# Nanobody design review: the Hook calponin-homology domain

The target was the calponin-homology (CH) domain of protein Hook from Drosophila grimshawi.

Target sequence: NGMYYSLLEWFKTLNLNAPHANAEELADGVALAQALNQFAPESFSDSWLSKIKSSAAGSNWRLRMSNLKKVVEGVYEYYSDVLNYTLQHDFVKPDVQAIAEKCDLTELERLLQLVLGCA

Starting nanobody, numbered sequentially along the chain: QLQLVESGGGLVQAGGSLRLSCTASGFGFTMGWFRQGPGKEREFVASILWSLGVVNYADSVKGRFTISRDNAKNTLYLQMNSLKSEDTAVYYCAASLSPSLRGMGRAGSYDYWGKGTRVTVSS

All structures and outcomes here were computed by a prediction model, and none was measured in an assay.

## Gly53Leu

Binder Gly53, which made a backbone-to-backbone hydrogen bond with target Gln88, was changed to leucine. With Gly53Leu included, the binder was predicted to track the running best, the starting design, closely.

Leu53 kept the bond and added packing against target Leu87, Phe91 and Leu114, while binder Leu52 lost target Arg110 and Gln113. The gains and losses may have cancelled, and the edit was not kept.

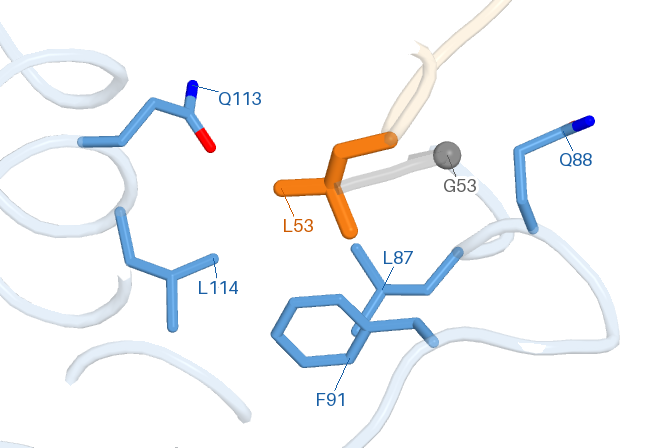
Gly53Leu, with the old residue in gray, the new in orange, and target Leu87, Gln88, Phe91, Gln113 and Leu114 in blue. In every panel, a dashed line is a polar contact in that particular model; the discussion ignores those that don't recur across predictions.

## Val54Ser

Serine replaced binder Val54, which lay against target Tyr79, Tyr85, Leu87 and Phe91. The bottom line on Val54Ser was essentially unchanged predicted binding.

Ser54 held only target Tyr85, through packing and a backbone hydrogen bond, while binder Ser51 gained a hydrogen bond to target Glu109. Position 54 apparently did not have to be hydrophobic. The starting design remained the running best.

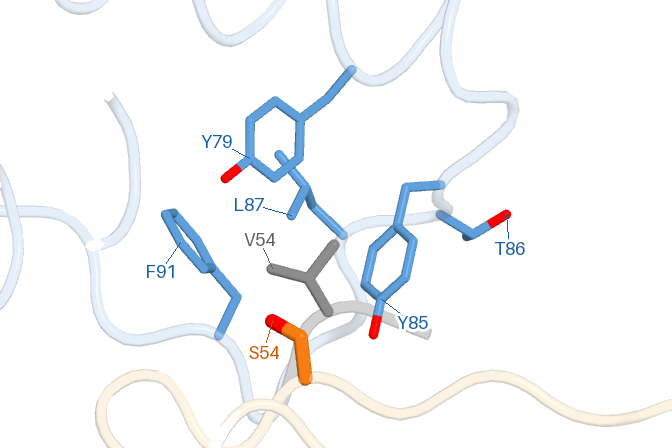
Val54Ser beside target Tyr79, Tyr85, Thr86, Leu87 and Phe91.

## Ser100Asn

Binder Ser100, which touched target Ala119 and hydrogen-bonded to its backbone, became asparagine. In the prediction, the binder bearing Ser100Asn fell far short of the running best.

The model could not place this variant on the target with confidence, so no new contacts could be read. Possibly the larger amide did not fit where a compact hydroxyl had met the target backbone. Ser100 stayed.

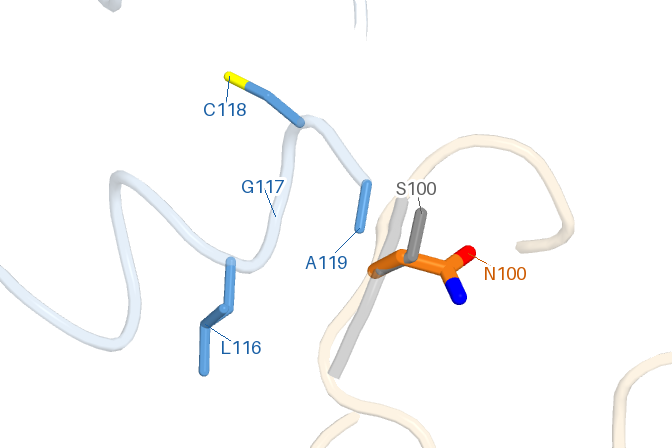
Ser100Asn with target Leu116, Gly117, Cys118 and Ala119.

## Arg102His

Histidine replaced binder Arg102, which hydrogen-bonded to target Tyr78 and the backbones of target Phe39 and Cys118, and rested on target Ala119. When it came to Arg102His, modelled binding got better.

His102 kept a hydrogen bond to target Tyr78 and packed against both that residue and target Leu83. A compact ring probably suited this aromatic and aliphatic surface better than a long, charged chain, while still offering a polar partner. Binder Trp50 also gained contact with target Met3, and binder Ser51 bonded to target Glu109. This variant became the running best.

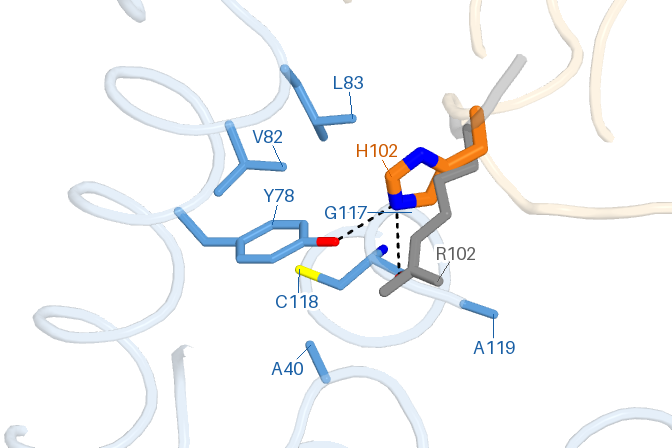
Arg102His among target Tyr78, Val82, Leu83, Cys118 and Ala119.

## Leu101Asp

Binder Leu101 sat against target Tyr79, Leu83 and Gly117, sharing a backbone hydrogen bond with the glycine, and was changed to aspartate. Per the model, binding after Leu101Asp moved downward from the running best.

Asp101 found no stable contact, and the binder shifted, bringing its Phe29 onto target Gln113, Leu116 and Gly117. Burying a carboxylate is costly, which likely made it a poor match for this largely nonpolar patch. The edit was dropped.

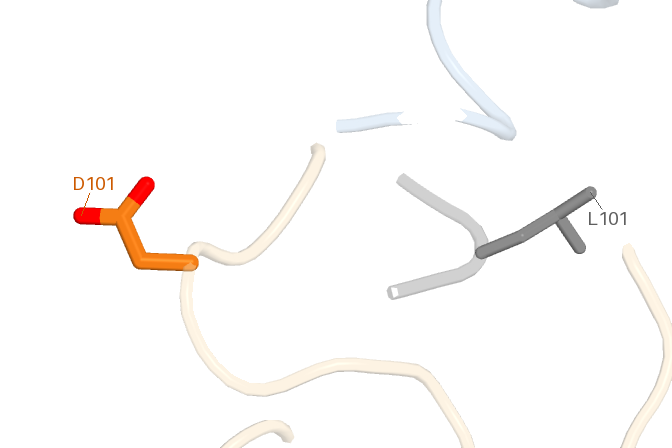
Leu101Asp, with the old binder overlaid on the new pose and no target residue near enough to draw.

## Ser98Glu

Glutamate replaced binder Ser98, which only grazed target Trp10. The predicted interface for Ser98Glu was likely on a par with that of the running best.

Glu98 had the same marginal contact, suggesting that this position lay too far toward the edge for length or charge to matter much. The edit was not carried forward.

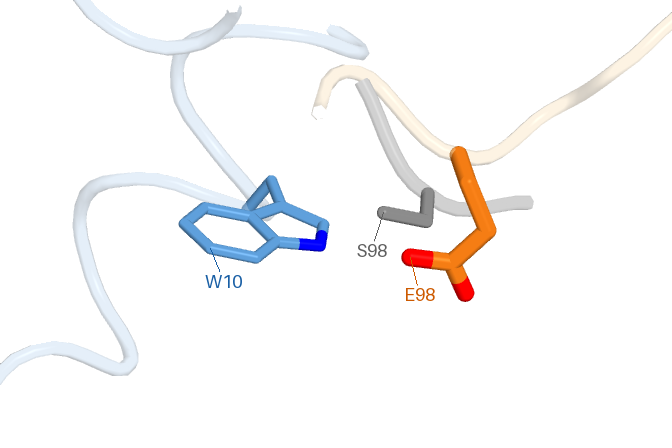
Ser98Glu near target Trp10.

## Leu49His

Binder Leu49, which leaned on target Gln113, became histidine. With Leu49His in place, the binder was expected to stay about level with the running best.

His49 scarcely reached target Gln113, and binder Ser51 switched its hydrogen bond from target Glu109 to that glutamine. The leucine's packing may have contributed little, or the rearrangement may have made up for it. The running best was unchanged.

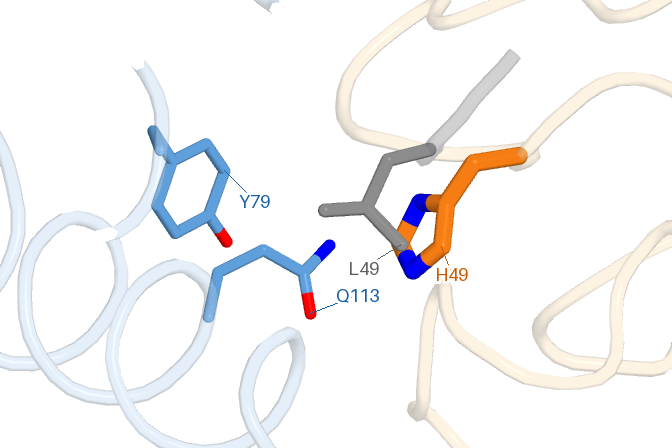
Leu49His with target Tyr79 and Gln113.

## Leu49Ile+Met104Leu

This variant put isoleucine at binder Leu49, which touched target Gln113, and leucine at binder Met104, which had no consistent target contact. The bottom line on Leu49Ile+Met104Leu was greatly improved predicted binding.

Ile49 kept target Gln113 and also reached target Tyr85, while Leu104 still had no settled partner. Binder Ser51 gained packing on target Glu109, as did binder Val54 on target Phe91. Isoleucine's branching may have fitted this surface better, but neither edit was tried alone, so neither could take the credit. Both entered the running best alongside Arg102His.

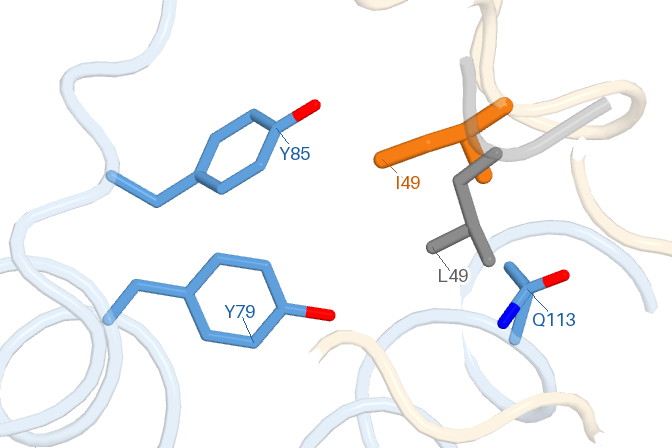
Leu49Ile with target Tyr79, Tyr85 and Gln113.

## Pro99Gly

Glycine replaced binder Pro99, which nestled against target Trp10 and Leu116 and hydrogen-bonded through its backbone to target Gln113. The binder bearing Pro99Gly was predicted to underperform the running best by a wide margin.

No reliable bound arrangement emerged. Glycine removed both the ring's packing surface and its restraint on the backbone, and either loss could have unsettled the loop. Pro99 was retained.

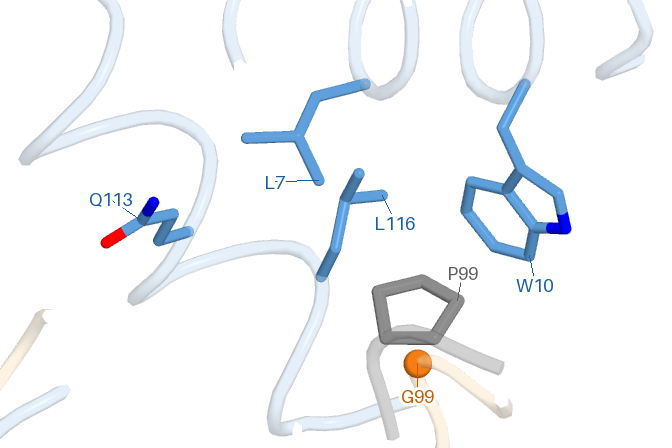
Pro99Gly beside target Leu7, Trp10, Gln113 and Leu116.

## Gly28Ala+Leu52Ile

Binder Gly28, which brushed target Met3, became alanine, and binder Leu52, seated on target Phe91, Arg110, Gln113 and Leu114, became isoleucine. When it came to Gly28Ala+Leu52Ile, computed binding got much worse.

Ala28 made no lasting contact, and Ile52 lost target Arg110. Binder Ile49 also lost target Gln113, and binder Ser51 lost target Glu109. Branching nearer the backbone at 52 may have disturbed these neighbours, or position 28 may have needed glycine's flexibility. The effects could not be separated, and both edits were dropped.

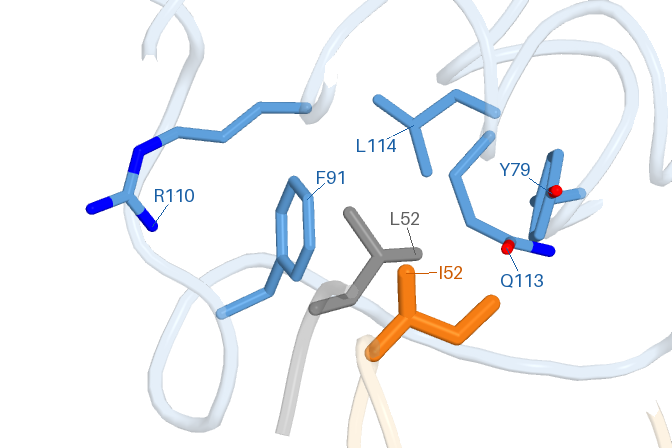
Leu52Ile among target Tyr79, Phe91, Arg110, Gln113 and Leu114.

## Trp50Asp

Aspartate replaced binder Trp50, which rested on target Met3. Per the model, binding after Trp50Asp moved sharply downward relative to the running best.

Asp50 did not settle against the target, and binder Ser51 lost its hydrogen bond and packing with target Glu109. Removing the aromatic surface probably hurt, and the new negative charge may also have repelled that glutamate. Trp50 stayed.

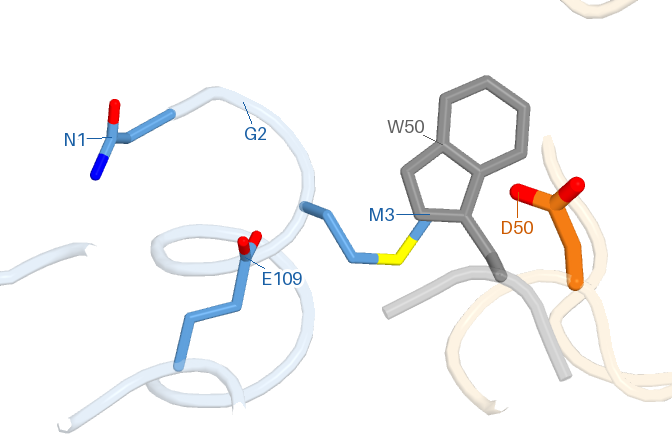
Trp50Asp with target Asn1, Gly2, Met3 and Glu109.

## Trp50Phe+Ser100Thr

Binder Trp50, against target Met3, became phenylalanine, and binder Ser100, bonded to the backbone of target Ala119, became threonine. The modelled interface for Trp50Phe+Ser100Thr was likely about equal to that of the running best.

Phe50 covered target Gly2 and Met3, and Thr100 preserved the bond and packing with target Ala119. Set beside Trp50Asp and Ser100Asn, this suggested that an aromatic ring at 50 and a small hydroxyl side chain at 100 were the useful features. Neither edit was adopted.

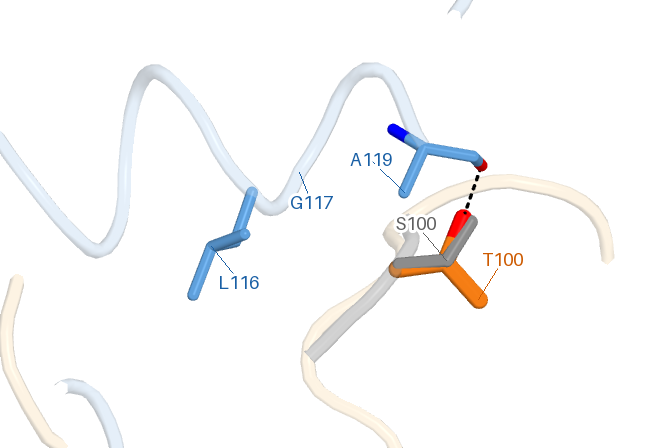
Ser100Thr beside target Leu116, Gly117 and Ala119.

## Phe27Leu+Ile49Arg

Leucine replaced binder Phe27, in faint contact with target Met3, and arginine replaced binder Ile49, which lay on target Tyr85 and Gln113. With Phe27Leu+Ile49Arg included, the binder was predicted to underperform the running best.

Leu27 packed against target Met3, and Arg49 hydrogen-bonded to the side chain and backbone of target Gln113 but no longer rested on target Tyr85. Binder Ser51 lost target Glu109, and binder Leu52 lost target Arg110. The new hydrogen bonds apparently did not repay these losses, though either edit could have been responsible. Both were discarded.

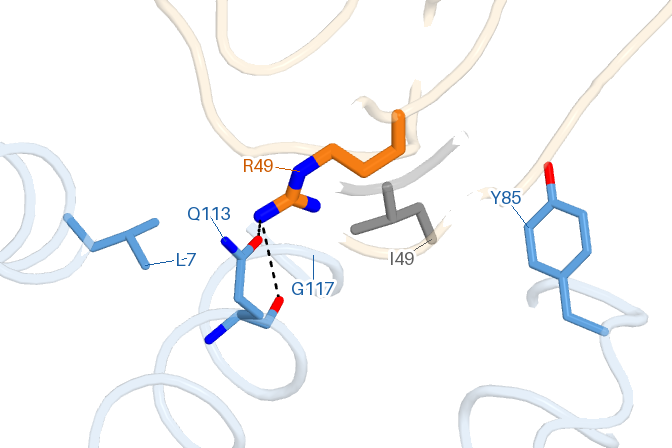
Ile49Arg with target Leu7, Tyr85, Gln113 and Gly117.

## Val54Ile

Binder Val54, now against target Tyr85, Leu87 and Phe91, became isoleucine. The bottom line on Val54Ile was no clear change in predicted binding.

Ile54 touched the same residues, so the extra carbon seemed to find nothing further to engage. The running best stood.

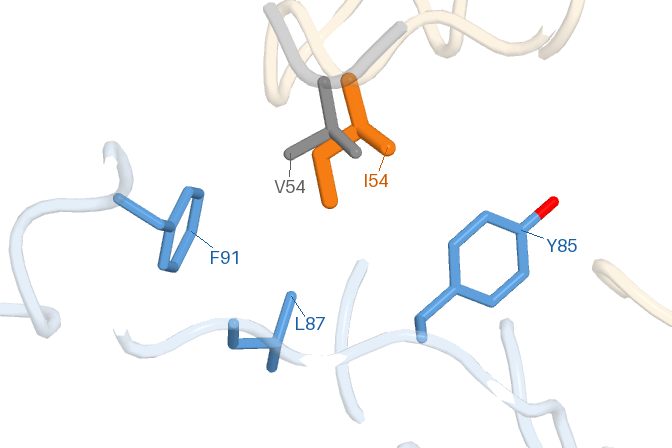
Val54Ile beside target Tyr85, Leu87 and Phe91.

## Val54Asp

Aspartate replaced binder Val54, again starting from contacts with target Tyr85, Leu87 and Phe91. In the prediction, the binder bearing Val54Asp outperformed the running best.

Asp54 gave up target Phe91 but packed along target Tyr85, Leu87 and Gln88, hydrogen-bonding to the tyrosine and to the glutamine's backbone. Binder Leu104 also came into contact with target Tyr85. This target loop probably offered hydrogen-bond donors that a carboxylate could bridge, which neither the shorter serine nor the nonpolar side chains had done. The edit was kept.

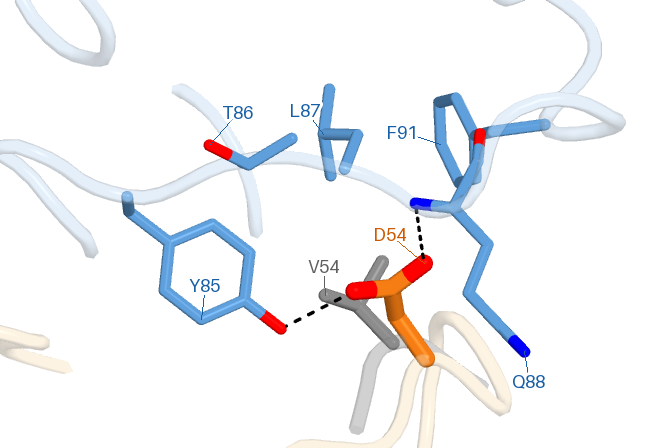
Val54Asp with target Tyr85, Thr86, Leu87, Gln88 and Phe91.

## Leu49Ile+Val54Asp+Arg102His+Met104Leu

The best design overall combined these four edits. Its interface was modelled with confidence, and its predicted binding was far better than that of the starting nanobody.

Final sequence: QLQLVESGGGLVQAGGSLRLSCTASGFGFTMGWFRQGPGKEREFVASIIWSLGDVNYADSVKGRFTISRDNAKNTLYLQMNSLKSEDTAVYYCAASLSPSLHGLGRAGSYDYWGKGTRVTVSS

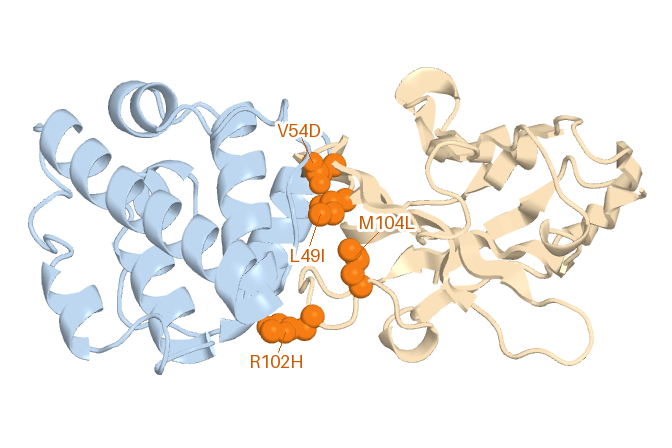
The whole final complex, with the target in pale blue, the binder in pale orange, and side chains that differ from the start as orange spheres.

## What the predictions favored

Two binder segments carried most of the interface. In residues 99 to 102, the predictions favored proline at 99 against target Trp10 and Leu116, serine or threonine at 100 for the backbone of target Ala119, leucine at 101 against target Tyr79 and Gly117, and histidine at 102 against target Tyr78 and Leu83.

In residues 49 to 54, they favored isoleucine at 49 (tested together with leucine at 104), an aromatic ring at 50 on target Met3, and aspartate at 54 bonding to target Tyr85 and Gln88. The best design also retained binder Ser51 against target Glu109 and binder Leu52 across target Phe91, Arg110, Gln113 and Leu114. Binder Phe29 covered target Met3, Ser6, Leu7 and Trp10, although, like binder Ser51, it was never edited.

Extra bulk at binder positions 53 and 98, or a larger hydrophobe at 54, brought no predicted gain. The predictions disfavored aspartate at 50 or 101, glycine at 99, asparagine at 100, and the pairs Gly28Ala+Leu52Ile and Phe27Leu+Ile49Arg. They favored an added negative charge only where the target supplied hydrogen-bond partners for it.